An aspartate in a loop, just past a strand bearing three aromatic residues in a row, was the most distinctive residue of this site on a WGR domain-containing protein from Micromonosporaceae. Beside it lay a helix with both charged and nonpolar side chains. The binder was an antibody Fv. All structures were modeled, and the effects on binding are estimates that no experiment has tested.

Target sequence (possibly one domain of the protein): MGRVEHWFNRSYRAGRRDVYLLRTPTGWQVVGREGGSGGREVTYYFDDEAEARRMVQAMKDAVPAHLGNWALMPQPPGR

Starting Fv: VH: EVQLLESGGGLVQPGGSLRLSCAASGFSVSSYSMSWVRQAPGKGLEWVSAIRGSGGSTYYADSVKGRFTISRDNSKNTLYLQMNSLRAEDTAVYYCAKGSFPLDYWGQGTLVTVSS VL: DIQMTQSPSSLSASVGDRVTITCRASQSIDFLLNWYQQKPGKAPKLLIYAASKLESGVPSRFSGSGSGTDFTLTISSLQPEDFATYYCQQFDNQFTLTFGQGTKVEIK

Structure prediction before any mutation:
């Protein structure tokens, strides 16, 4: 399982939102997290990249406007 | 261009069996989630069954569990629904559909009538 | 299991009217709701996914809103080709796809 993208909304604590797109051996996962480390997570599994990317964009668009300052984060080293 | 064509519908007695086919073109059925959705005459849509592209996990509505089996034949690029122990309430137009979020392409449907 | 309830079951409207259809989920589904249009004798067609995102080729008079349990499909100015039945549908990562019972929009 490998991280393909990580989006961070540049907000902190309860306002923090992260969206991850991951490639898995059997398909794609999208993870949304609220509140940073230890916060609530939701995970969706897709067979196909286009469906997964629709979910990434939907999660990013679903936040209130003042929380929608998204940045694409650098990939982790060693991958 | 994505196309889905259902076949195999017809008239069958209660307790009987029928196998529906959905021939796909423009994509590989092994790469996408696929669903069967039915619609009884004059009624709404009811999701029936799905199969994931990768791993082939299968899912069924409670109303058909144990009686219906979804499968595919990748060499023919075809989705199947084996329907056993048919009941009058299974009478419907059966659609195949591509995807999961959302169901973005649908076939034209095939009519199944379960009647004495 | 999640129940999806549409309101109204049917409505009559004139060309040019603003039409609003609602869908309620029995528990929160966040933004994971799609809207489909079905004309007599035809397969359903996707209009809106993820509560508010318009599918490519769908006219801008269609819009969707809501999150959680309450969702709305709006047609801002009804056209003759919009007379159809509309279905909401929830998406679940357990692959349980539940449709609402439908709302028929008829010409008055």
């Amino acid at each position: 399982m490998g991280r393909v993208e990580h989006w961070f909304n540049r907000s902190y604590r309860a306002g923090r939102r992260d969206v991850y797109l991951l490639r898995t051996p059997t398909g794609w996962q999208v993870v949304g997290r609220e509140g940073g480390s230890g916060g609530r997570e939701v995970t969706y599994y897709f067979d196909d990249e286009a469906e997964a990317r629709r979910m990434v964009q939907a999660m990013k668009d679903a936040v209130p406007a003042h929380l929608g300052n998204w940045a694409l984060m650098p990939q982790p080293p060693g991958r | 261009e994505v196309q889905l064509l259902e076949s195999g519908g017809g008239l069958v007695q209660p307790g009987g069996s029928l196998r529906l086919s959905c021939a796909a073109s423009g994509f590989s059925v092994s790469s996408y989630s696929m669903s069967w959705v039915r619609q009884a005459p004059g009624k709404g849509l009811e999701w029936v069954s799905a199969i994931r592209g990768s791993g082939g996990s299968t899912y069924y509505a409670d109303s058909v569990k144990g009686r219906f089996t979804i499968s595919r034949d990748n060499s023919k690029n075809t989705l199947y629904l084996q329907m056993n122990s048919l009941r009058a309430e299974d009478t419907a137009v059966y659609y195949c559909a591509k995807g999961s979020f959302p169901l973005d392409y649908w076939g034209q449907g095939t009519l199944v009538t379960v009647s004495s | 299991d999640i129940q999806m309830t549409q309101s109204p079951s049917s409505l009559s409207a004139s060309v040019g009217d603003r039409v609003t259809i609602t869908c309620r989920a029995s528990q929160s589904i966040d933004f994971l709701l799609n809207w489909y249009q079905q004309k007599p004798g035809k397969a359903p067609k996707l209009l809106i996914y993820a509560a508010s995102k318009l599918e490519s080729g769908v006219p801008s008079r269609f819009s969707g809103s809501g999150s959680g349990t309450d969702f709305t499909l709006t047609i801002s100015s009804l056209q003759p080709e919009d007379f159809a039945t509309y279905y909401c549908q929830q998406f679940d990562n357990q692959f349980t796809l539940t449709f609402g019972q439908g709302t028929k929009v008829e010409i008055k």

Numbering runs sequentially along each chain. Binder residues are marked VH or VL, and unmarked residues belong to the target. Each step was compared with the parent, the best design up to that point.

The first step put isoleucine in place of VH Arg52, and predicted affinity fell sharply. This CDR-H2 arginine had rested against Tyr45, near the acidic Asp47. The variant could not be placed reliably, but a short, branched hydrocarbon probably lacked the reach or charge suited to that spot.

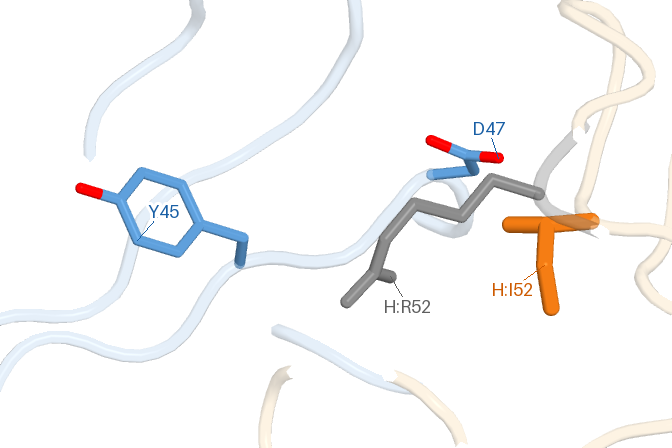
Isoleucine in place of VH Arg52 near Tyr45 and Asp47, with the old side chain gray, the new one orange and target residues blue. In every panel, a dashed line is a polar contact in that particular model; some don't hold up in repeat predictions, and the text doesn't count them.

With glutamine in place of VH Gly53, proline in place of VH Ser54 and isoleucine in place of VL Tyr49, the Fv was predicted to bind far more weakly. Both VH residues had made backbone hydrogen bonds to Asp47, and the framework tyrosine had leaned on Arg54. Proline has no backbone NH to donate, a plausible liability, although the model gave no dependable complex.

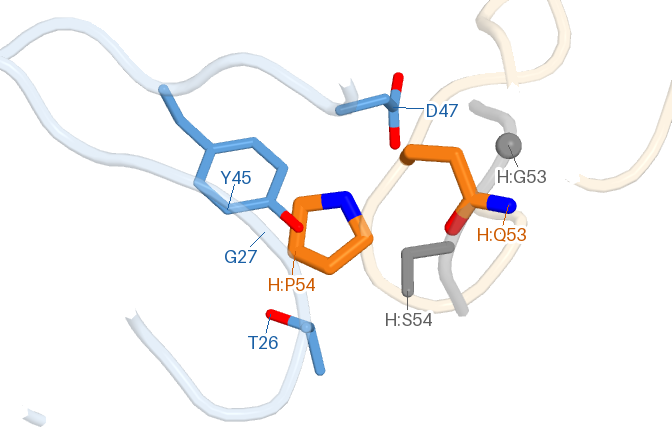
VH Gln53 and VH Pro54 overlaid on the parent's pose near Thr26, Tyr45 and Asp47.

Histidine in place of VL Leu32 lowered predicted affinity. The CDR-L1 leucine had touched Tyr44 and Met55. The new arrangement was uncertain, but a polar ring may have suited this greasy patch poorly.

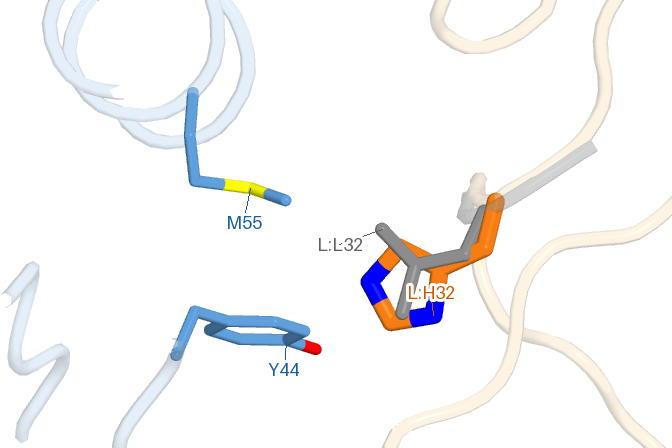
Histidine in place of VL Leu32 beside Tyr44 and Met55.

Next came aspartate in place of VH Ser33, valine in place of VH Gly53 and isoleucine in place of VL Phe91, and predicted affinity dropped steeply. Both VH residues had hydrogen-bonded to Asp47, while the phenylalanine had met Tyr44. No reliable complex emerged. Repulsion between the new aspartate and Asp47 was one possible cause.

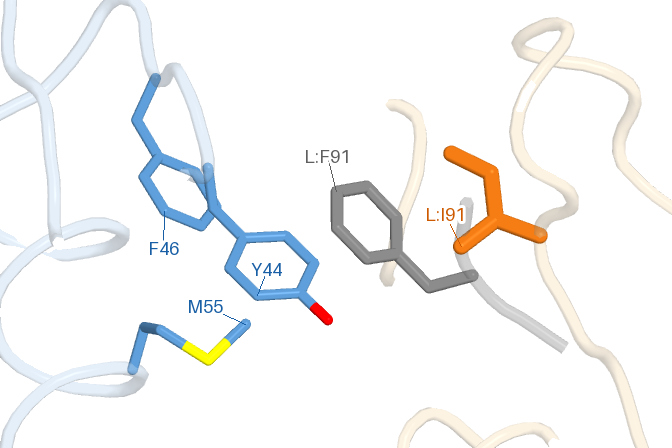
VL Ile91 overlaid on the parent's pose near Tyr44, Phe46 and Met55.

With phenylalanine in place of VL Asp92, the Fv was predicted to bind far more tightly. The CDR-L3 aspartate had made no lasting contact, whereas the phenylalanine's backbone hydrogen-bonded to Tyr44. VH Arg52 gained a salt bridge to Asp47, VH Phe101 reached Arg54, and VL Phe91 reached Met55. VH Ser54 loosened its hold on Thr26 and Asp47, and VL Asn93 lost its bond to the Thr43 backbone. The benefit may have come from removing a charge and resettling the interface, since no contact was evident for the new ring itself. This variant became the parent.

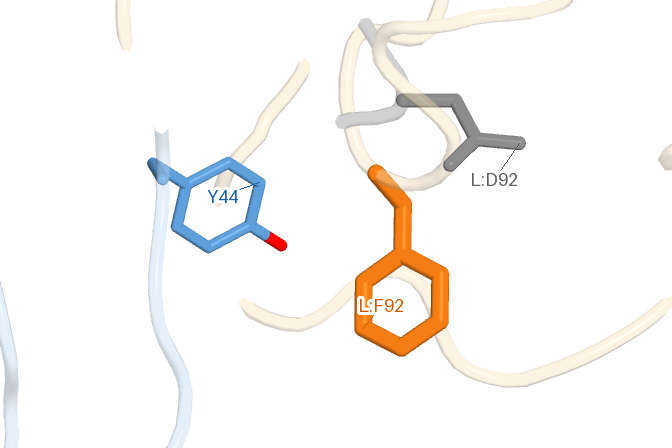
Phenylalanine in place of VL Asp92 beside Tyr44.

Glutamine in place of VH Pro102, lysine in place of VL Phe31 and tyrosine in place of VL Gln94 brought a large fall in predicted affinity. The proline had touched Arg54, and the glutamine had lain along Tyr44 and Tyr45, bonding to the latter's backbone. The phenylalanine had covered Met55, Ala58, Met59 and Ala62, a nonpolar helix face where a charge would probably be costly. The variant's position was unresolved.

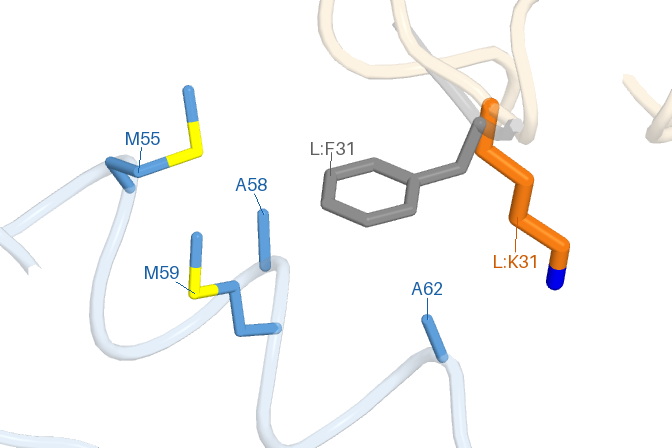
VL Lys31 overlaid on the parent's pose near Met55, Ala58, Met59 and Ala62.

Given tyrosine in place of VL Lys53, the Fv was predicted to bind more weakly. Both side chains touched Ala58 and Asp61, but the CDR-L2 lysine's salt bridge to Asp61 became a hydrogen bond. The charge pair apparently mattered, since VH Ser54 regained contacts with Thr26 and Asp47 without making up the loss.

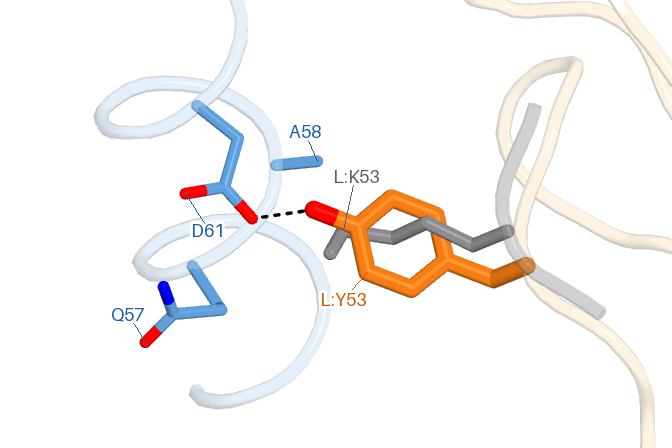
Tyrosine in place of VL Lys53 near Gln57, Ala58 and Asp61.

Predicted affinity fell with phenylalanine in place of VH Ser54 and tyrosine in place of VH Phe101. The new phenylalanine lay against Thr26 and made a backbone bond to Asp47, both of which the serine had only grazed. The CDR-H3 tyrosine retained its predecessor's contacts with Phe46, Glu51, Arg54 and Met55. The contacts therefore left the decline unexplained, though burying a hydroxyl can be costly.

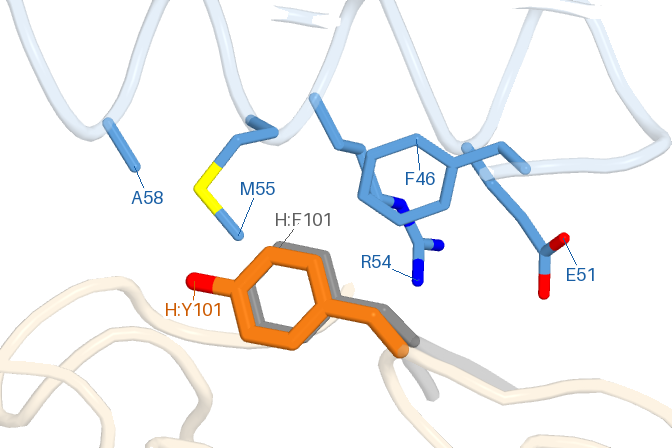
Tyrosine in place of VH Phe101 among Phe46, Glu51, Arg54, Met55 and Ala58.

A variant with histidine in place of VH Tyr32, isoleucine in place of VH Pro102 and tyrosine in place of VL Phe92 was predicted to bind much more weakly. The original residues had engaged Asp48, Arg54 and Tyr44, respectively. Without a trustworthy complex, the loss could not be traced to any one mutation.

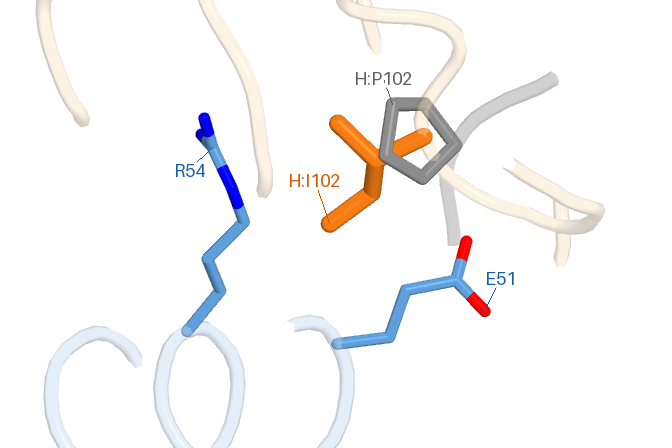
Isoleucine in place of VH Pro102 near Glu51 and Arg54.

Asparagine in place of VH Tyr32, isoleucine in place of VH Pro102 and arginine in place of VL Tyr49 sent predicted affinity sharply down. The variant had no well-defined placement, but asparagine offered Asp48 less surface than the CDR-H1 ring had. The arginine may also have repelled Arg54, which both VH Pro102 and VL Tyr49 had touched.

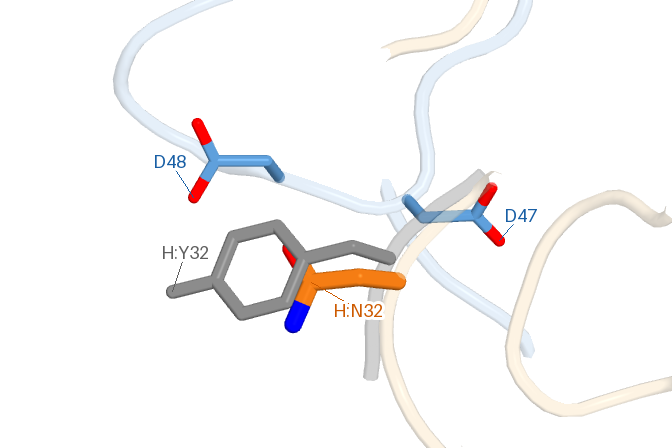
VH Asn32 overlaid on the parent's pose near Asp47 and Asp48.

The next step paired tyrosine in place of VH Phe101 with valine in place of VL Tyr49, and predicted affinity fell a long way. Both original rings had flanked Arg54. Valine may have been too short to cover it, but the model was too uncertain to show this or to separate the mutations.

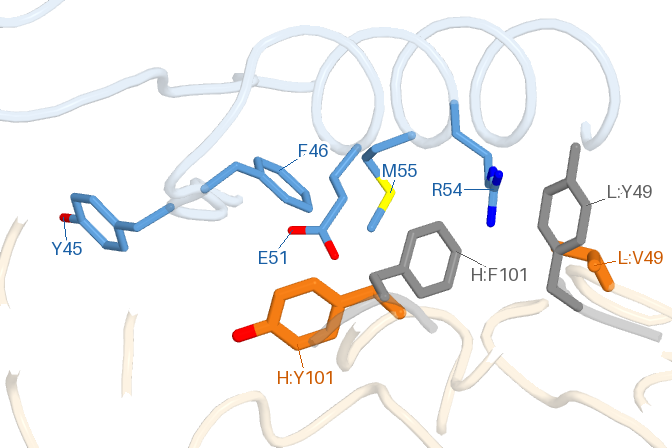
VH Tyr101 and VL Val49 near Phe46, Glu51, Arg54 and Met55.

With tyrosine in place of VH Gly53, histidine in place of VH Gly99 and tyrosine in place of VL Leu32, the Fv was predicted to bind far more weakly. VH Tyr53 touched Tyr45, Phe46 and Asp47 but lacked the glycine's backbone bond. The histidine found no steady partner, and VL Tyr32 exchanged Met55 for Met59. The VH Arg52 salt bridge disappeared, as did the backbone bonds from VH Ser100 and VH Phe101 to Glu51, which now lay near the acidic VH Asp104. Added bulk seemed to have displaced the polar anchors.

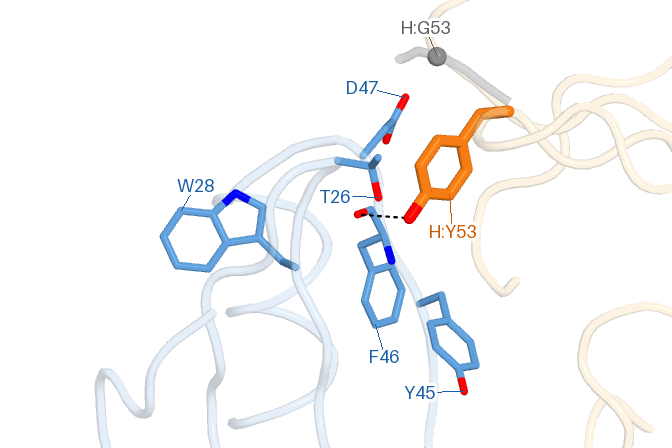
Tyrosine in place of VH Gly53 near Thr26, Trp28, Tyr45, Phe46 and Asp47.

Predicted affinity dropped heavily with leucine in place of VH Arg52 and glutamine in place of VL Phe31. Leucine could not preserve the salt bridge to Asp47, and glutamine put a polar group where a ring had covered the nonpolar helix face. Either might have been responsible, and no credible complex was obtained.

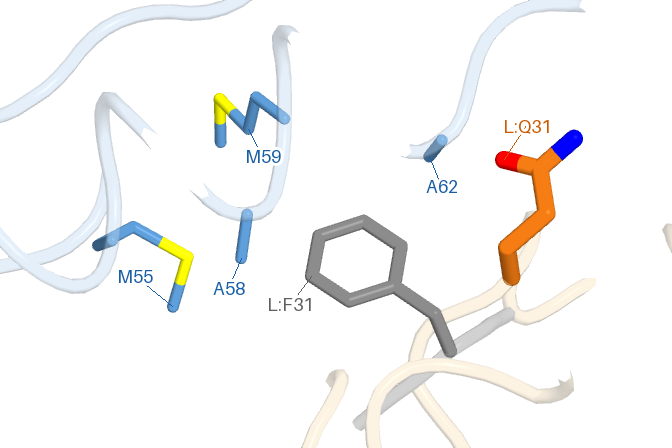
Glutamine in place of VL Phe31 near Met55, Ala58, Met59 and Ala62.

Glutamine in place of VH Phe101 and tryptophan in place of VL Phe91 gave an Fv predicted to bind much more weakly. Both phenylalanines had contacted Phe46 and Met55. The new geometry was unclear, but making one polar and the other larger may have spoiled their shared fit.

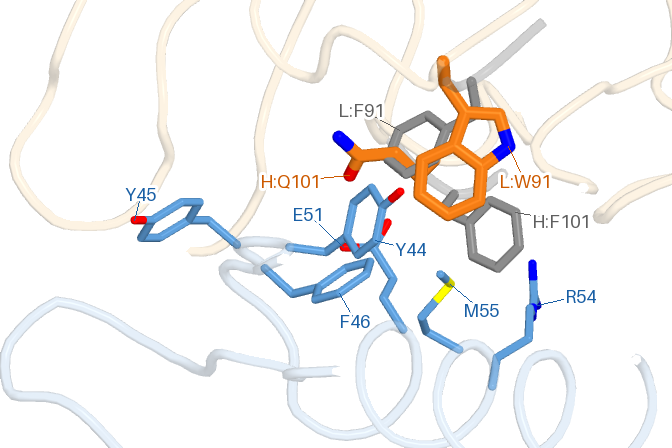
VH Gln101 and VL Trp91 near Tyr44, Phe46, Arg54 and Met55.

With alanine in place of VH Gly55, glycine in place of VH Pro102 and leucine in place of VL Thr96, predicted affinity rose. The alanine added contact with Thr26. The new glycine gave up the proline's contact with Arg54 and only brushed Glu51, and neither residue at VL position 96 steadily touched the target. The added methyl or a more flexible CDR-H3 may have helped, though neither was tested alone. All three mutations entered the parent.

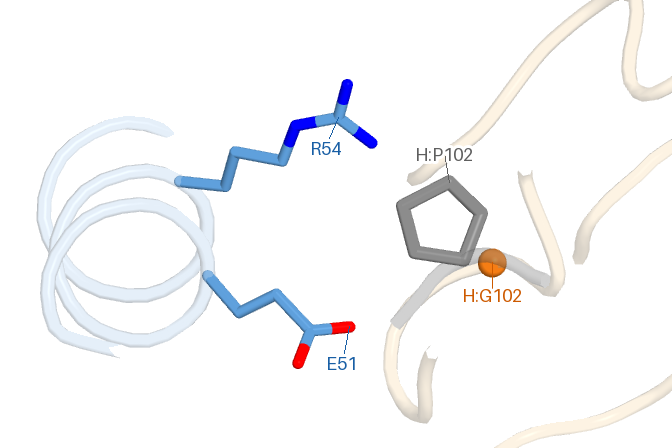
Glycine in place of VH Pro102 near Glu51 and Arg54.

Alanine in place of VL Leu32 and glutamine in place of VL Glu55 left predicted affinity essentially unchanged. The alanine kept Tyr44 but lost Met55, and the glutamine gave up the salt bridge to Arg54. VH Asp104 paired with Arg54 instead, perhaps compensating, while VH Arg52 lost its salt bridge and VH Phe101 its bond to Glu51. The parent was retained.

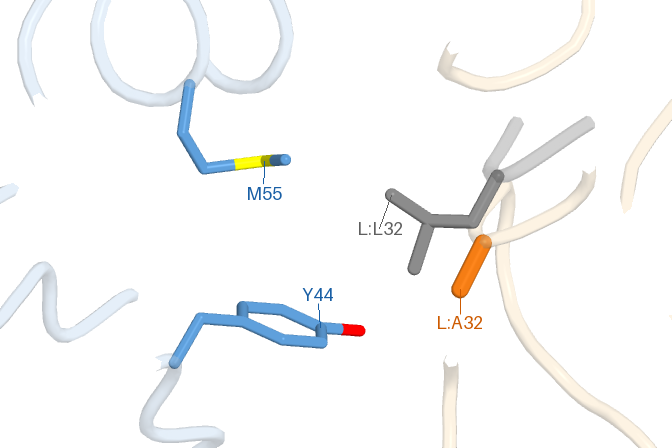
Alanine in place of VL Leu32 beside Tyr44 and Met55.

With histidine in place of VH Ala55 and arginine in place of both VH Gly99 and VH Ser100, the Fv was predicted to bind more weakly. The histidine still touched Thr26, and VH Arg99 merely skimmed Tyr45 and Asp47. VH Arg100 formed a salt bridge to Glu51, but the serine's hydrogen bonds to it were lost, along with the VH Arg52 bridge to Asp47. The new charge pair apparently did not repay the disruption.

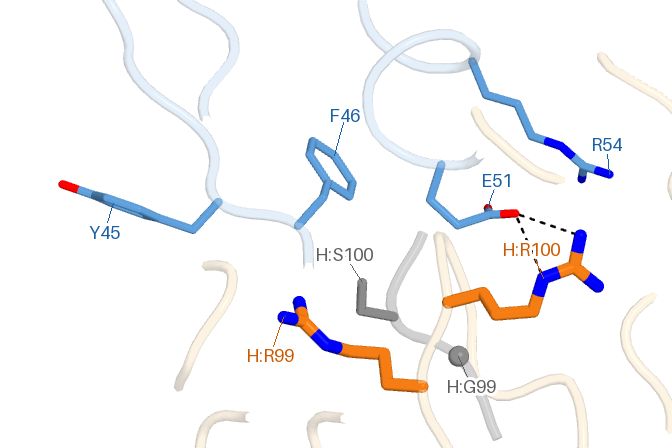
VH Arg99 and VH Arg100 near Tyr45, Phe46, Glu51 and Arg54.

Leucine in place of VH Ser33 and arginine in place of VH Ser54 raised predicted affinity. The leucine surrendered the serine's hydrogen bonds to Asp47, and VH Ser100 traded its side-chain bond to Glu51 for contact with Phe46. VH Arg54, however, lay against Thr26 and hydrogen-bonded to Asp47, including its backbone. These gains plausibly outweighed its nearness to the like-charged Arg23, although the mutations were not separated. Both were kept.

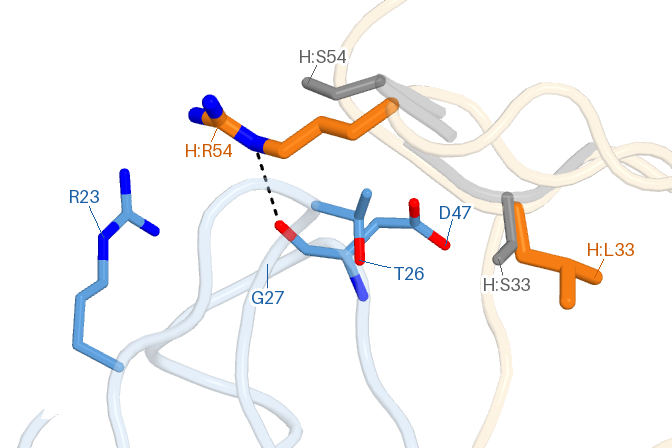
VH Leu33 and VH Arg54 near Arg23, Thr26, Gly27 and Asp47.

That variant was the best overall, with a confidently modeled interface and a predicted affinity far above that of the starting Fv. It carried VH Leu33, VH Arg54, VH Ala55, VH Gly102, VL Phe92 and VL Leu96.

Final Fv: VH: EVQLLESGGGLVQPGGSLRLSCAASGFSVSSYLMSWVRQAPGKGLEWVSAIRGRAGSTYYADSVKGRFTISRDNSKNTLYLQMNSLRAEDTAVYYCAKGSFGLDYWGQGTLVTVSS VL: DIQMTQSPSSLSASVGDRVTITCRASQSIDFLLNWYQQKPGKAPKLLIYAASKLESGVPSRFSGSGSGTDFTLTISSLQPEDFATYYCQQFFNQFLLTFGQGTKVEIK

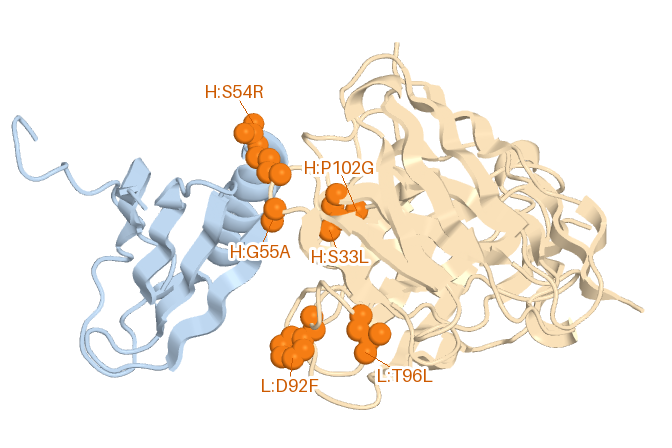
The final complex, with the target pale blue, the binder pale orange and side chains that differ from the start shown as orange spheres.

The predictions favored a nonpolar center with polar anchors around it. VL Phe31, VL Phe91 and VH Phe101 covered the surface running from Tyr44 and Phe46 to Met55 and Ala62. Phenylalanine at VL position 92, bonding through its backbone to Tyr44, gave the clearest single gain over the starting residue. Around the edge, the models favored arginines at VH positions 52 and 54 for Asp47, lysine at VL position 53 for Asp61, and small residues at VH positions 53 and 100, whose backbones bonded to Asp47 and Glu51. VL Tyr49 and an acidic partner suited the target's Arg54, and VH Tyr32 suited Asp48.

The predictions argued against removing the charge from VH Arg52 or VL Lys53 and against histidine at VL position 32. More tentatively, because these mutations came in groups, they disfavored polar replacements for the central phenylalanines and bulk at VH positions 53 and 99.